User: The face of the target I have in mind is an awkward one: small alanines and flexible methionines give a shallow greasy surface, and positively charged side chains sit right beside it. A binder has to cover the grease without leaving the charge unanswered. My starting point is a nanobody, and I'd like to know which changes are predicted to help.
The target, phosphocarrier protein HPr from Collinsella (possibly one domain of it): MYSKTTTIVNASGLHARPAAVFAKQAGAYESKVTIRNITKASSALDATSMLSIMMLAAKQGDEVEIAAEGADEEKAVDELVQLLEDGCGE
The starting nanobody: QVQLVESGGGLVQAGGSLRLSCAASRSISGIVDMGWYRQAPGKQRELVADIDIFDSTYYADSVKGRFTIARDNAKNTAYLQMNSLKPEDTAVYYCNALPDDPEVRNLWGQGTQVTVSS

Structure prediction before any mutation:
Amino acid sequence: MYSKTTTIVNASGLHARPAAVFAKQAGAYESKVTIRNITKASSALDATSMLSIMMLAAKQGDEVEIAAEGADEEKAVDELVQLLEDGCGE
Amino acid sequence: QVQLVESGGGLVQAGGSLRLSCAASRSISGIVDMGWYRQAPGKQRELVADIDIFDSTYYADSVKGRFTIARDNAKNTAYLQMNSLKPEDTAVYYCNALPDDPEVRNLWGQGTQVTVSS
């Protein structure tokens, strides 16, 4: 298991469009990937589901944790954290 | 294949209002976002507004305070109320729907023309 935290940069948070970008990339890894909203004390949810990501209600400035378990867990977490820091295409 | 059908476009004087509707041709389960893009002649298509299943909304800066998006989940319909219209709002407006499936492409309508005269 490998995990990192980062801060949501999107002005409208992880709404549907950035959630779709994130979920698509999260599904490309062998590892099981989860995301949770630390600021709002959420449970860890499936990072490959747009609906789960949107349920985090992650707003700009919220801290989130990306966790992965599997053969590519470090690559998955590091790249997904970078994707969030880049704004998921926004 | 599910089709999105826009209606409510037309010709209106500057300062006027229009309400666009976007309806699915059949019931769609798993739609997590509906929204509107527009494209004026010679410009790139731009996102105007969207609303997700949790009623979180987004508006482009150019329309904020003038346009309001809403959805009616029972009818699988999204609405864009456009007030205080300006000639620069003239464009073809396209409905877009986003399913809860990262491998499925966005669903698009055929477009409805909005023309705002001065």

Model: HPr relays phosphate in bacterial sugar uptake. The site here takes in target residues Ser12, His15, Ala16, Arg17, Ala20, Ala23, Lys24, Thr48, Met50, Leu51, Met54 and Met55. Everything I say about structure or binding is computed, not measured: each change is judged by how sure a structure prediction model is of the resulting interface. Numbering simply runs along each chain. The starting nanobody has no pose trustworthy enough to cite contacts from, so it is the running best with its interface unknown.

User: Take Leu98, early in CDR3. Is tyrosine in place of Leu98 tolerated without loss of affinity?

Model: No, some affinity is predicted to be lost, and the running best stands. Neither residue has a reliable set of contacts. Tyrosine adds a polar hydroxyl to a greasy position, which may not suit it, but nothing in the model confirms that.

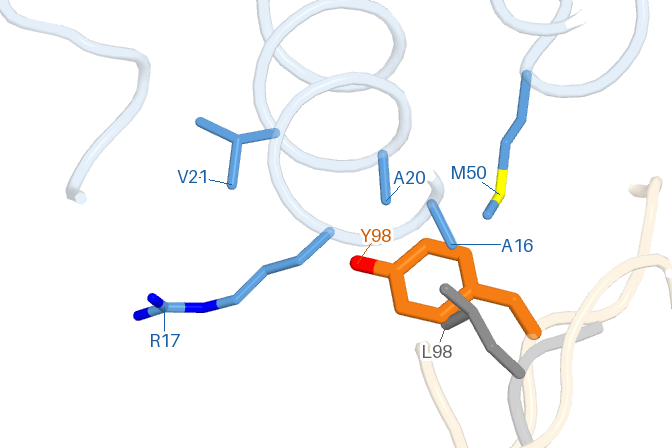
Tyrosine in place of Leu98, old side chain gray and new one orange, with target residues including Ala16, Arg17 and Met50 in blue. Dashes in these pictures mark polar contacts in a single prediction; the text goes by what most predictions agree on, which may be fewer bonds.

User: Next, a double candidate: isoleucine in place of Phe54 in CDR2 and alanine in place of Pro99 in CDR3. Can I order it without worrying about losing binding?

Model: Yes, binding should hold about steady by prediction, though with no gain the running best keeps Phe54 and Pro99. The pose remains unreliable, so no contact explains the result.

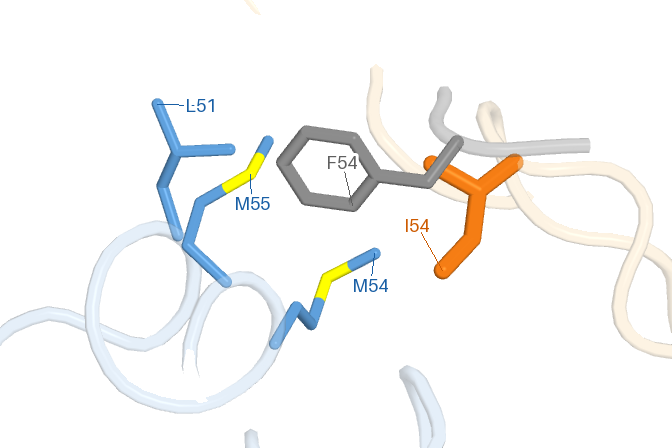
Isoleucine in place of Phe54, with target residues Leu51, Met54 and Met55.

User: In a hypothetical where the running best acquires only isoleucine in place of Phe54, with Pro99 kept, which direction would binding move?

Model: Downward, most likely, so Phe54 stays. Isoleucine is greasy but lacks the aromatic ring, which may matter. Why the pair with alanine at 99 held level is unclear, since neither version has a dependable pose.

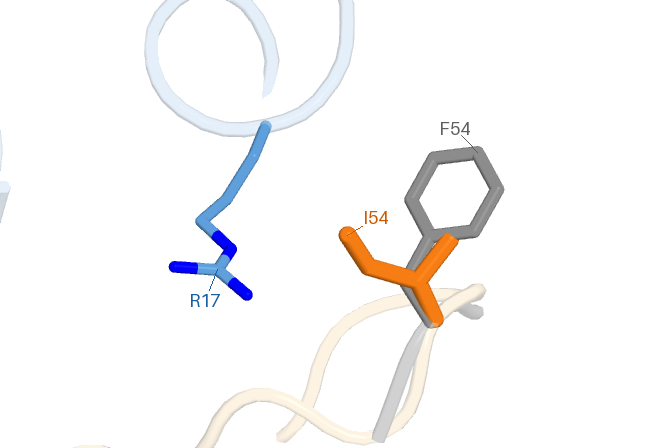
Isoleucine in place of Phe54, the old binder laid onto the new pose, with target residue Arg17.

User: Now three together: asparagine in place of Ile53 and threonine in place of Tyr58, both in CDR2, and methionine in place of Leu98. Is the set tolerated without loss of affinity?

Model: No, a loss is predicted, and none of the three is kept. Two of them trade a large side chain for a smaller, polar one, which could cost greasy contact. With no reliable pose, the blame can't be divided.

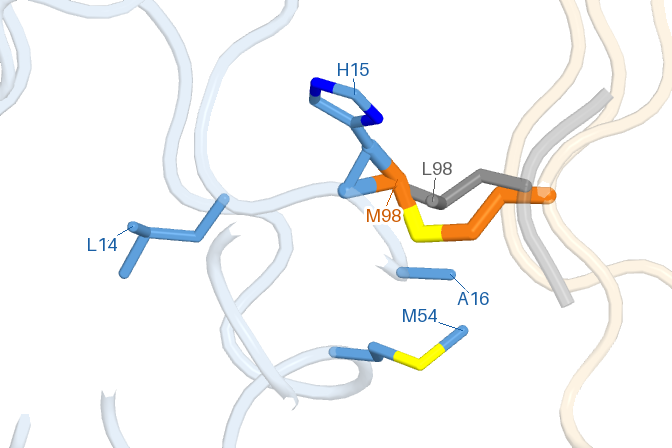
Methionine in place of Leu98, the old binder laid onto the new pose, with target residues His15, Ala16 and Met54 among those drawn.

User: Serine in place of Val32 in CDR1, with leucine in place of Tyr58. Can I order that pair without worrying about losing binding?

Model: No, binding likely drops in the prediction, and both original residues stay. Serine is smaller and more polar than valine, and leucine gives up tyrosine's ring and hydroxyl. Either could hurt; the contacts remain unknown.

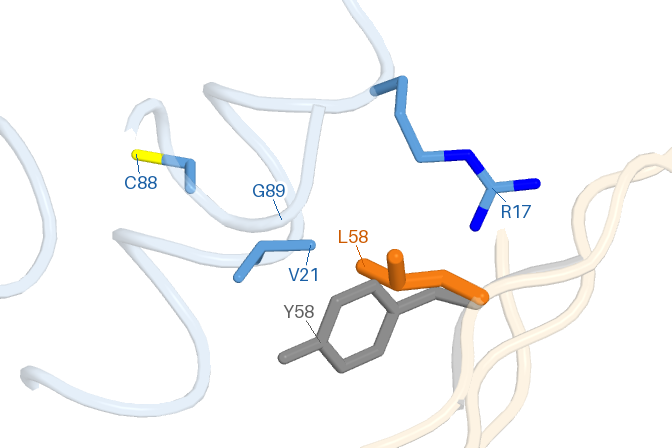
Leucine in place of Tyr58, the old binder laid onto the new pose, with target residues including Arg17 and Val21.

User: Suppose the running best acquires tryptophan in place of Asp100 and glutamate in place of Pro102, both in CDR3. Which way would binding move?

Model: Down, by the model's estimate, so Asp100 and Pro102 remain. One change removes a negative charge and the other adds one, along with a change in shape at each position. No trusted contact says which matters more.

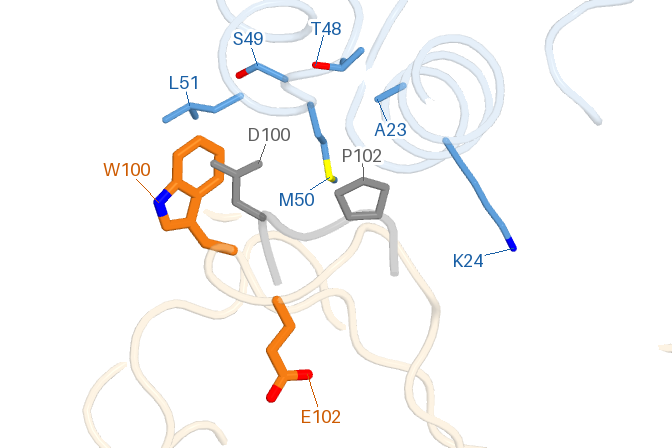
Tryptophan in place of Asp100 and glutamate in place of Pro102, with target residues including Lys24, Met50 and Leu51.

User: What about phenylalanine in place of Val32 with isoleucine in place of Asp100? Is that tolerated without loss of affinity?

Model: No, the prediction is again a loss, and the running best is unchanged. More grease might seem to suit a methionine-rich surface, but this pair also gives up the charge at 100. The pose can't settle the reason.

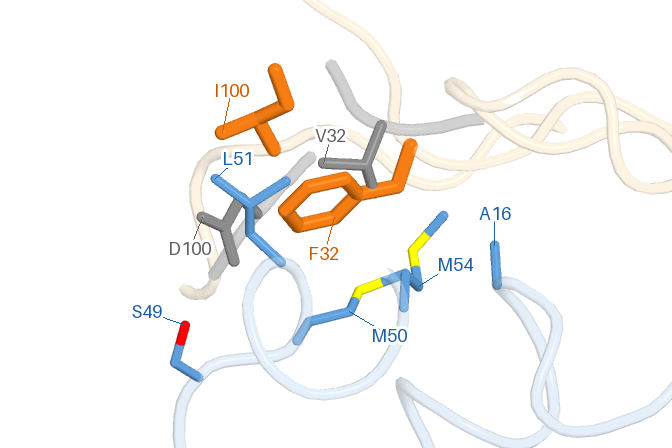
Phenylalanine in place of Val32 and isoleucine in place of Asp100, with target residues including Ala16, Met50 and Met54.

User: Another triple: tyrosine in place of Asp52, phenylalanine in place of Tyr58 and leucine in place of Pro102. Can I order it without worrying about losing binding?

Model: No, weaker binding is predicted, and all three originals stay. The set exchanges an acid, a hydroxyl and a rigid proline for greasier or more flexible groups. Without a dependable pose, their effects can't be separated.

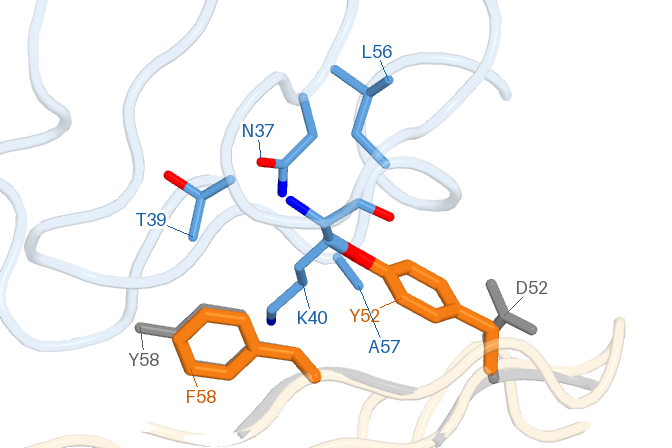
Tyrosine in place of Asp52 and phenylalanine in place of Tyr58, the old binder laid onto the new pose, with target residues including Lys40 and Leu56.

User: Toward the end of CDR3 sits Asn106, whose contacts are equally unknown. If the running best acquires aspartate in place of Asn106, which direction would binding move?

Model: Upward, and by a large margin, according to the prediction. This single substitution is carried forward as the new running best, and the pose becomes reliable enough to read. Asp106 forms a salt bridge with the target's Arg17. Asparagine is similar in size but neutral, so the added negative charge is the likely reason.

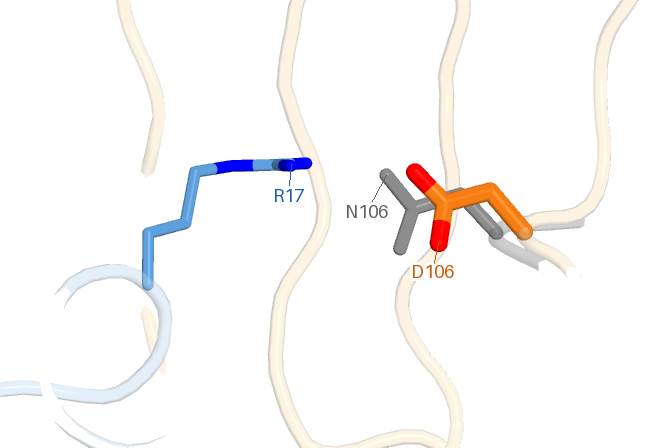
Aspartate in place of Asn106, with target residue Arg17.

User: With contacts to go on, consider tryptophan in place of Asp52, isoleucine in place of Leu98 and alanine in place of Pro102. Asp52 hydrogen-bonds to the backbone of the target's Ala16 and rests on Met54; Leu98 covers Ala16, Arg17 and Met50; Pro102 covers Ala23, Lys24 and Met50. Is the set tolerated?

Model: No, affinity is predicted to fall, and none of it is kept. Trp52 finds Leu14, His15, Met54 and Ala57, but Ile98 loses Met50 and Ala102 reaches nothing steadily. The binder's Asp33 and Asp50 also lose their salt bridges with Arg17. Less charge pairing and less greasy cover probably both contribute.

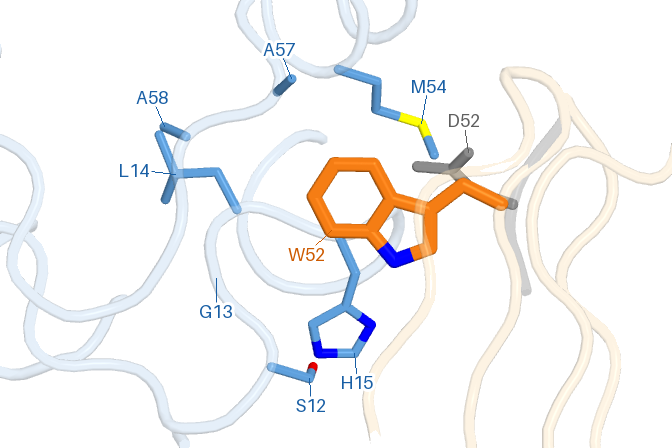
Tryptophan in place of Asp52, the old binder laid onto the new pose, with target residues including His15, Met54 and Ala57.

User: Then glutamate in place of Asp33 in CDR1, with asparagine in place of Glu103 in CDR3. Asp33 sits against Ala16 and forms a salt bridge with Arg17, while Glu103 only grazes Lys24. Can I order the pair without worrying about losing binding?

Model: Yes, binding should improve by prediction, and both changes join Asp106 in the running best. Glu33 keeps both of Asp33's contacts, and Asn103 still just grazes Lys24. Elsewhere, Ile53 gains Leu51 and Pro102 gains Ala20, while Asp50 loses its salt bridge with Arg17. Those mixed shifts don't clearly explain the gain, and neither substitution can claim it alone.

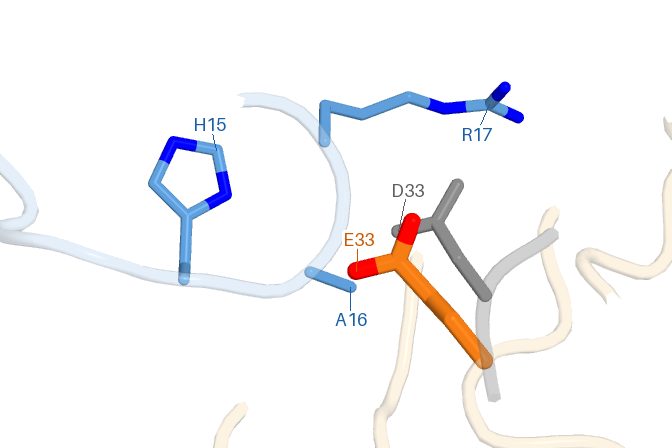
Glutamate in place of Asp33, with target residues His15, Ala16 and Arg17.

User: Val32 now rests on the target's Met54, and Asp100 lightly touches Met50 and Leu51. If the running best acquires tyrosine in place of Val32 and glutamine in place of Asp100, which direction would binding move?

Model: Downward, and steeply, in the model's view; both originals stay. The pose itself stops being reliable, so there are no new contacts to compare. Tyrosine is bulkier and more polar than valine, and glutamine lacks aspartate's charge, but the two effects are not separated.

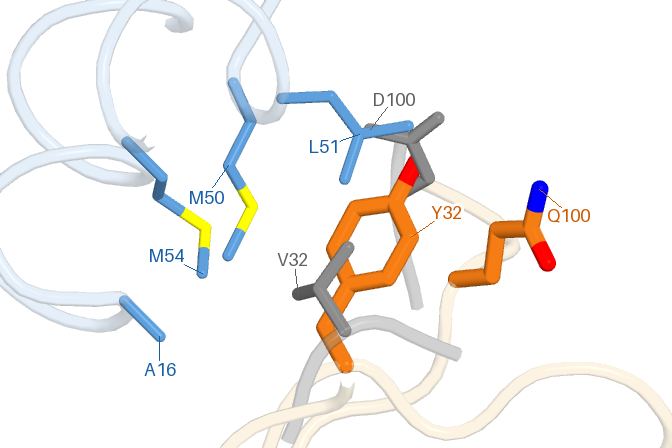
Tyrosine in place of Val32 and glutamine in place of Asp100, with target residues Ala16, Met50, Leu51 and Met54.

User: Here is a triple: arginine in place of Tyr58, phenylalanine in place of Leu98 and threonine in place of Asn103. Tyr58 has no steady contact, Leu98 covers Ala16, Arg17 and Met50, and Asn103 only grazes Lys24. Is it tolerated without loss of affinity?

Model: Yes, and affinity is even predicted to improve, so all three are carried forward. Arg58 hydrogen-bonds to Ser12 and His15 and lies against both. Phe98 keeps all of leucine's contacts, and Thr103 holds nothing steadily. Arginine's longer, polar reach is a plausible source of the gain, but the three arrive together. The gain also comes despite Glu33 losing its salt bridge with Arg17.

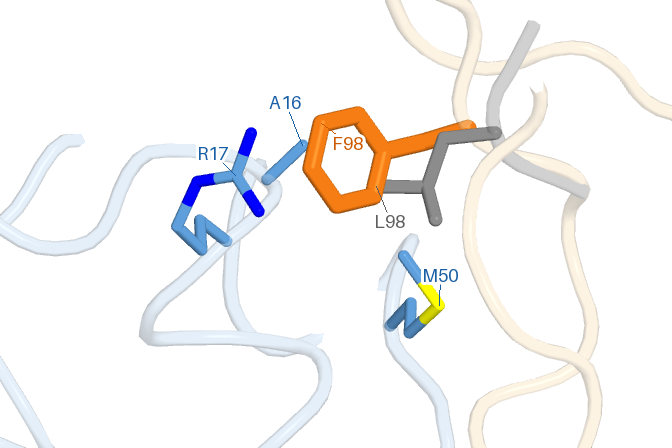
Phenylalanine in place of Leu98, with target residues Ala16, Arg17 and Met50.

User: Next, glycine in place of Asp101 and leucine in place of Val104, both in CDR3. Asp101 just brushes Met50, and Val104 has no steady contact. Can I order them without worrying about losing binding?

Model: No, binding likely drops a great deal by prediction, and neither is kept. Leu104 does gain ground, covering Ala20 and Val21 while its backbone hydrogen-bonds to Arg17. Pro102, however, loses Ala20, Ala23 and Lys24. The larger leucine may be displacing it, though glycine's flexibility could also be at work.

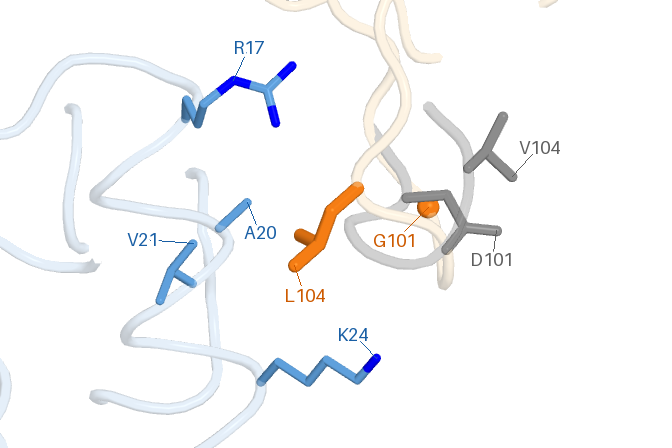
Leucine in place of Val104 and glycine in place of Asp101, the old binder laid onto the new pose, with target residues Arg17, Ala20, Val21 and Lys24.

User: Pro102 lies against Ala20, Ala23, Lys24 and Met50. In a hypothetical where the running best acquires just leucine in place of Pro102, which direction would binding move?

Model: Sharply downward, most likely, so the proline stays. Leu102 still covers Ala20, Ala23 and Met50, losing only Lys24, so contacts alone hardly account for the size of the drop. Proline's rigidity may help hold the loop in shape.

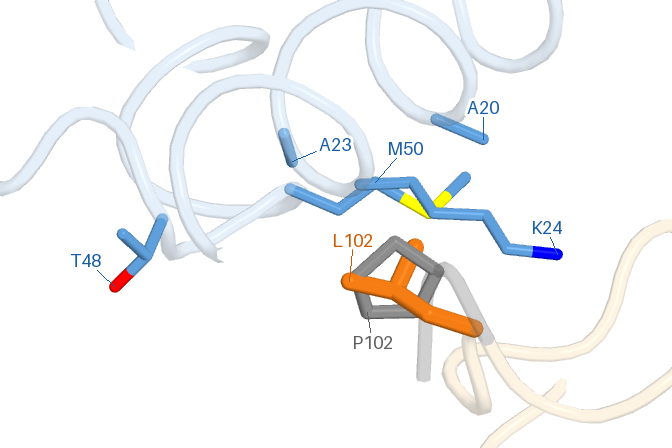
Leucine in place of Pro102, with target residues including Ala20, Ala23, Lys24 and Met50.

User: And tryptophan in place of Asp100 on its own? Asp100 currently rests on Leu51. Is the change tolerated without loss of affinity?

Model: No, a large loss is predicted, and Asp100 stays. Trp100 still rests on Leu51, so the listed contacts don't explain the result. The lost negative charge and the added bulk are both possible causes.

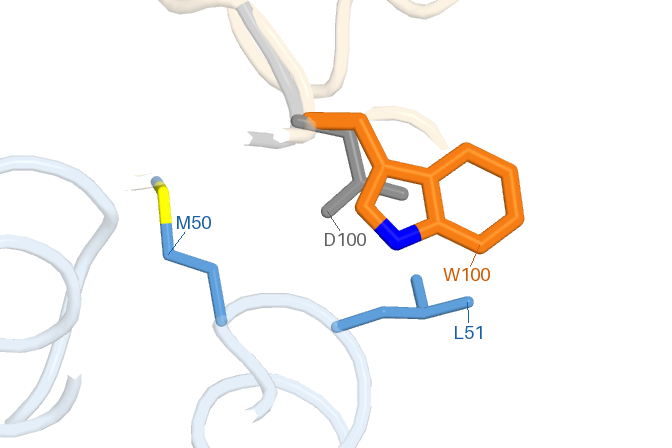
Tryptophan in place of Asp100, with target residues Met50 and Leu51.

User: Now the same tryptophan in place of Asp100, paired with leucine in place of Val104, which has no steady contact. Can I order that without worrying about losing binding?

Model: No, the predicted drop is again large, and the running best is unchanged. Trp100 now only grazes Met50, and Leu104 gains no steady contact. Phe98 picks up Ala20, evidently too little to compensate. Since tryptophan alone is also predicted to do badly, leucine at 104 at least doesn't rescue it.

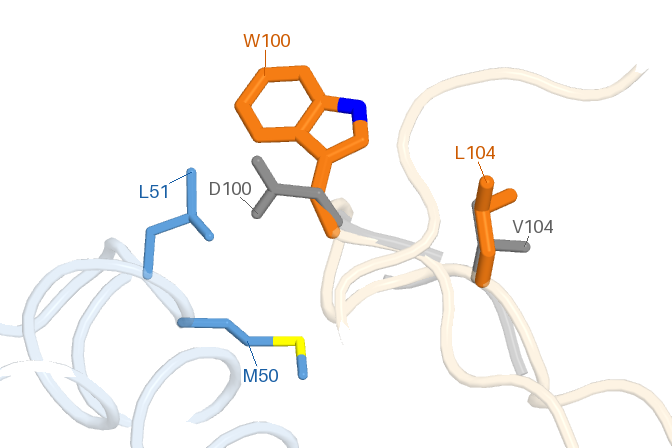
Tryptophan in place of Asp100 and leucine in place of Val104, with target residues Met50 and Leu51.

User: Pro99 barely reaches Met50. If the running best acquires isoleucine in place of Pro99, which direction would binding move?

Model: Down, the model suggests, so Pro99 stays. Ile99 touches nothing steadily, and the neighbors shift. Glu33 regains its salt bridge with Arg17, but Arg58 loses its hydrogen bond to Ser12 and comes close to Arg17, a like charge. Phe54 also loses Leu51, and Phe98 loses Met50. Repulsion and thinner greasy cover probably outweigh the regained pairing.

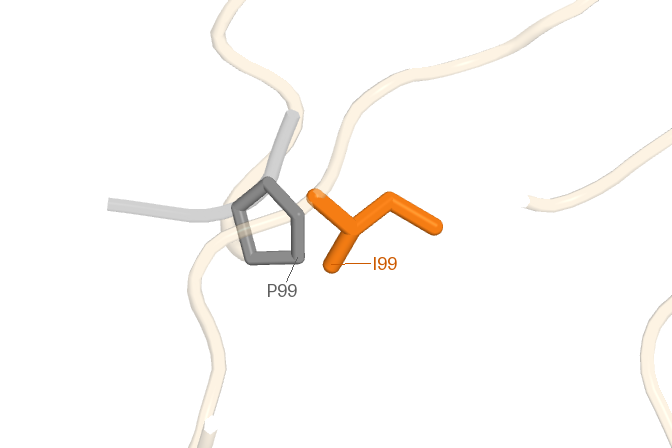
Isoleucine in place of Pro99, with no target residue close enough to be drawn.

User: Last, threonine in place of Arg58, which hydrogen-bonds to Ser12 and His15 and lies against both. Is that tolerated without loss of affinity?

Model: No, affinity is predicted to fall far, and Arg58 stays. Thr58 merely grazes Ser12. Threonine is too short and uncharged to replace what arginine does here, which is the likely reason.

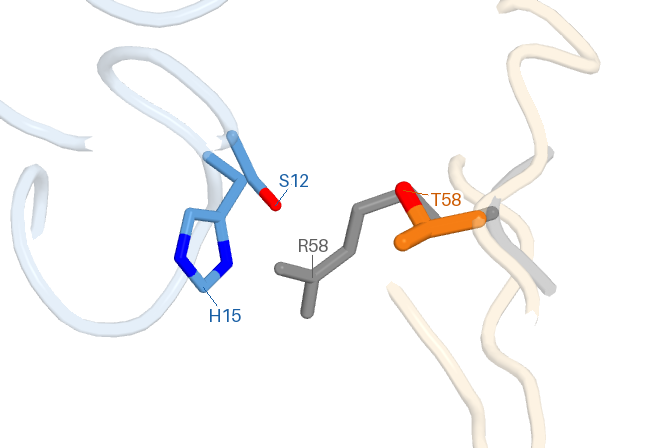
Threonine in place of Arg58, with target residues Ser12 and His15.

User: So where does that leave the design?

Model: The overall best carries Glu33, Arg58, Phe98, Thr103 and Asp106, and is predicted to bind far better than the starting nanobody. Whether it really binds is unknown.
The final nanobody: QVQLVESGGGLVQAGGSLRLSCAASRSISGIVEMGWYRQAPGKQRELVADIDIFDSTRYADSVKGRFTIARDNAKNTAYLQMNSLKPEDTAVYYCNAFPDDPTVRDLWGQGTQVTVSS

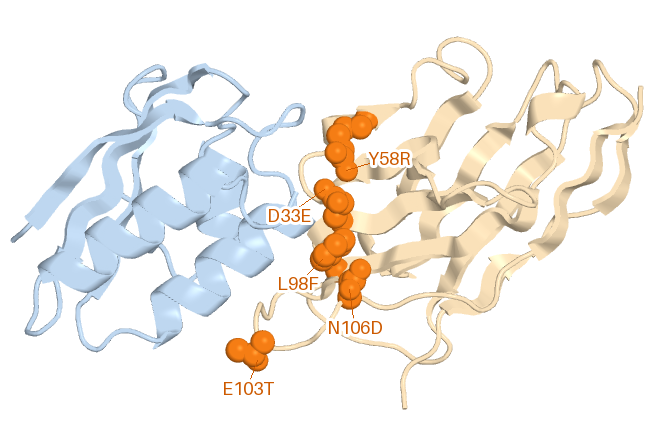
The whole final complex, target pale blue and binder pale orange, with the side chains that differ from the start as orange spheres.

User: What does this target want from a binder, then?

Model: The predictions favor answering the charge first. An acid at 106 pairs with the target's Arg17, and that lesson is the clearest because the substitution was made alone. At 58 they favor a long, polar, positively charged side chain reaching Ser12 and His15; threonine there costs a great deal. Keep added positive charge away from Arg17 itself.

For the greasy surface, they favor Phe54 over Leu51, Met54 and Met55, and a greasy residue at 98 over Ala16 and Met50. Phenylalanine is the choice at 98 in the best design, but it arrived with other changes, so its own share is unproven. Val32 fits against Leu51 and Met54, and every replacement, whether smaller or larger, came with a predicted loss, though always in company.

In CDR3, keep Pro102, which covers Ala20, Ala23, Lys24 and Met50, and keep Asp100 beside Leu51. Each gives a large predicted loss when replaced alone, by leucine and tryptophan respectively, even though much of the contact survives. Isoleucine at 99 is also best avoided. Glu33, which hydrogen-bonds to the backbone of Ala16, is worth keeping, but its benefit was never separated from the change at 103. Above all, the predictions warn against trading a well-placed charge or a rigid proline for extra grease.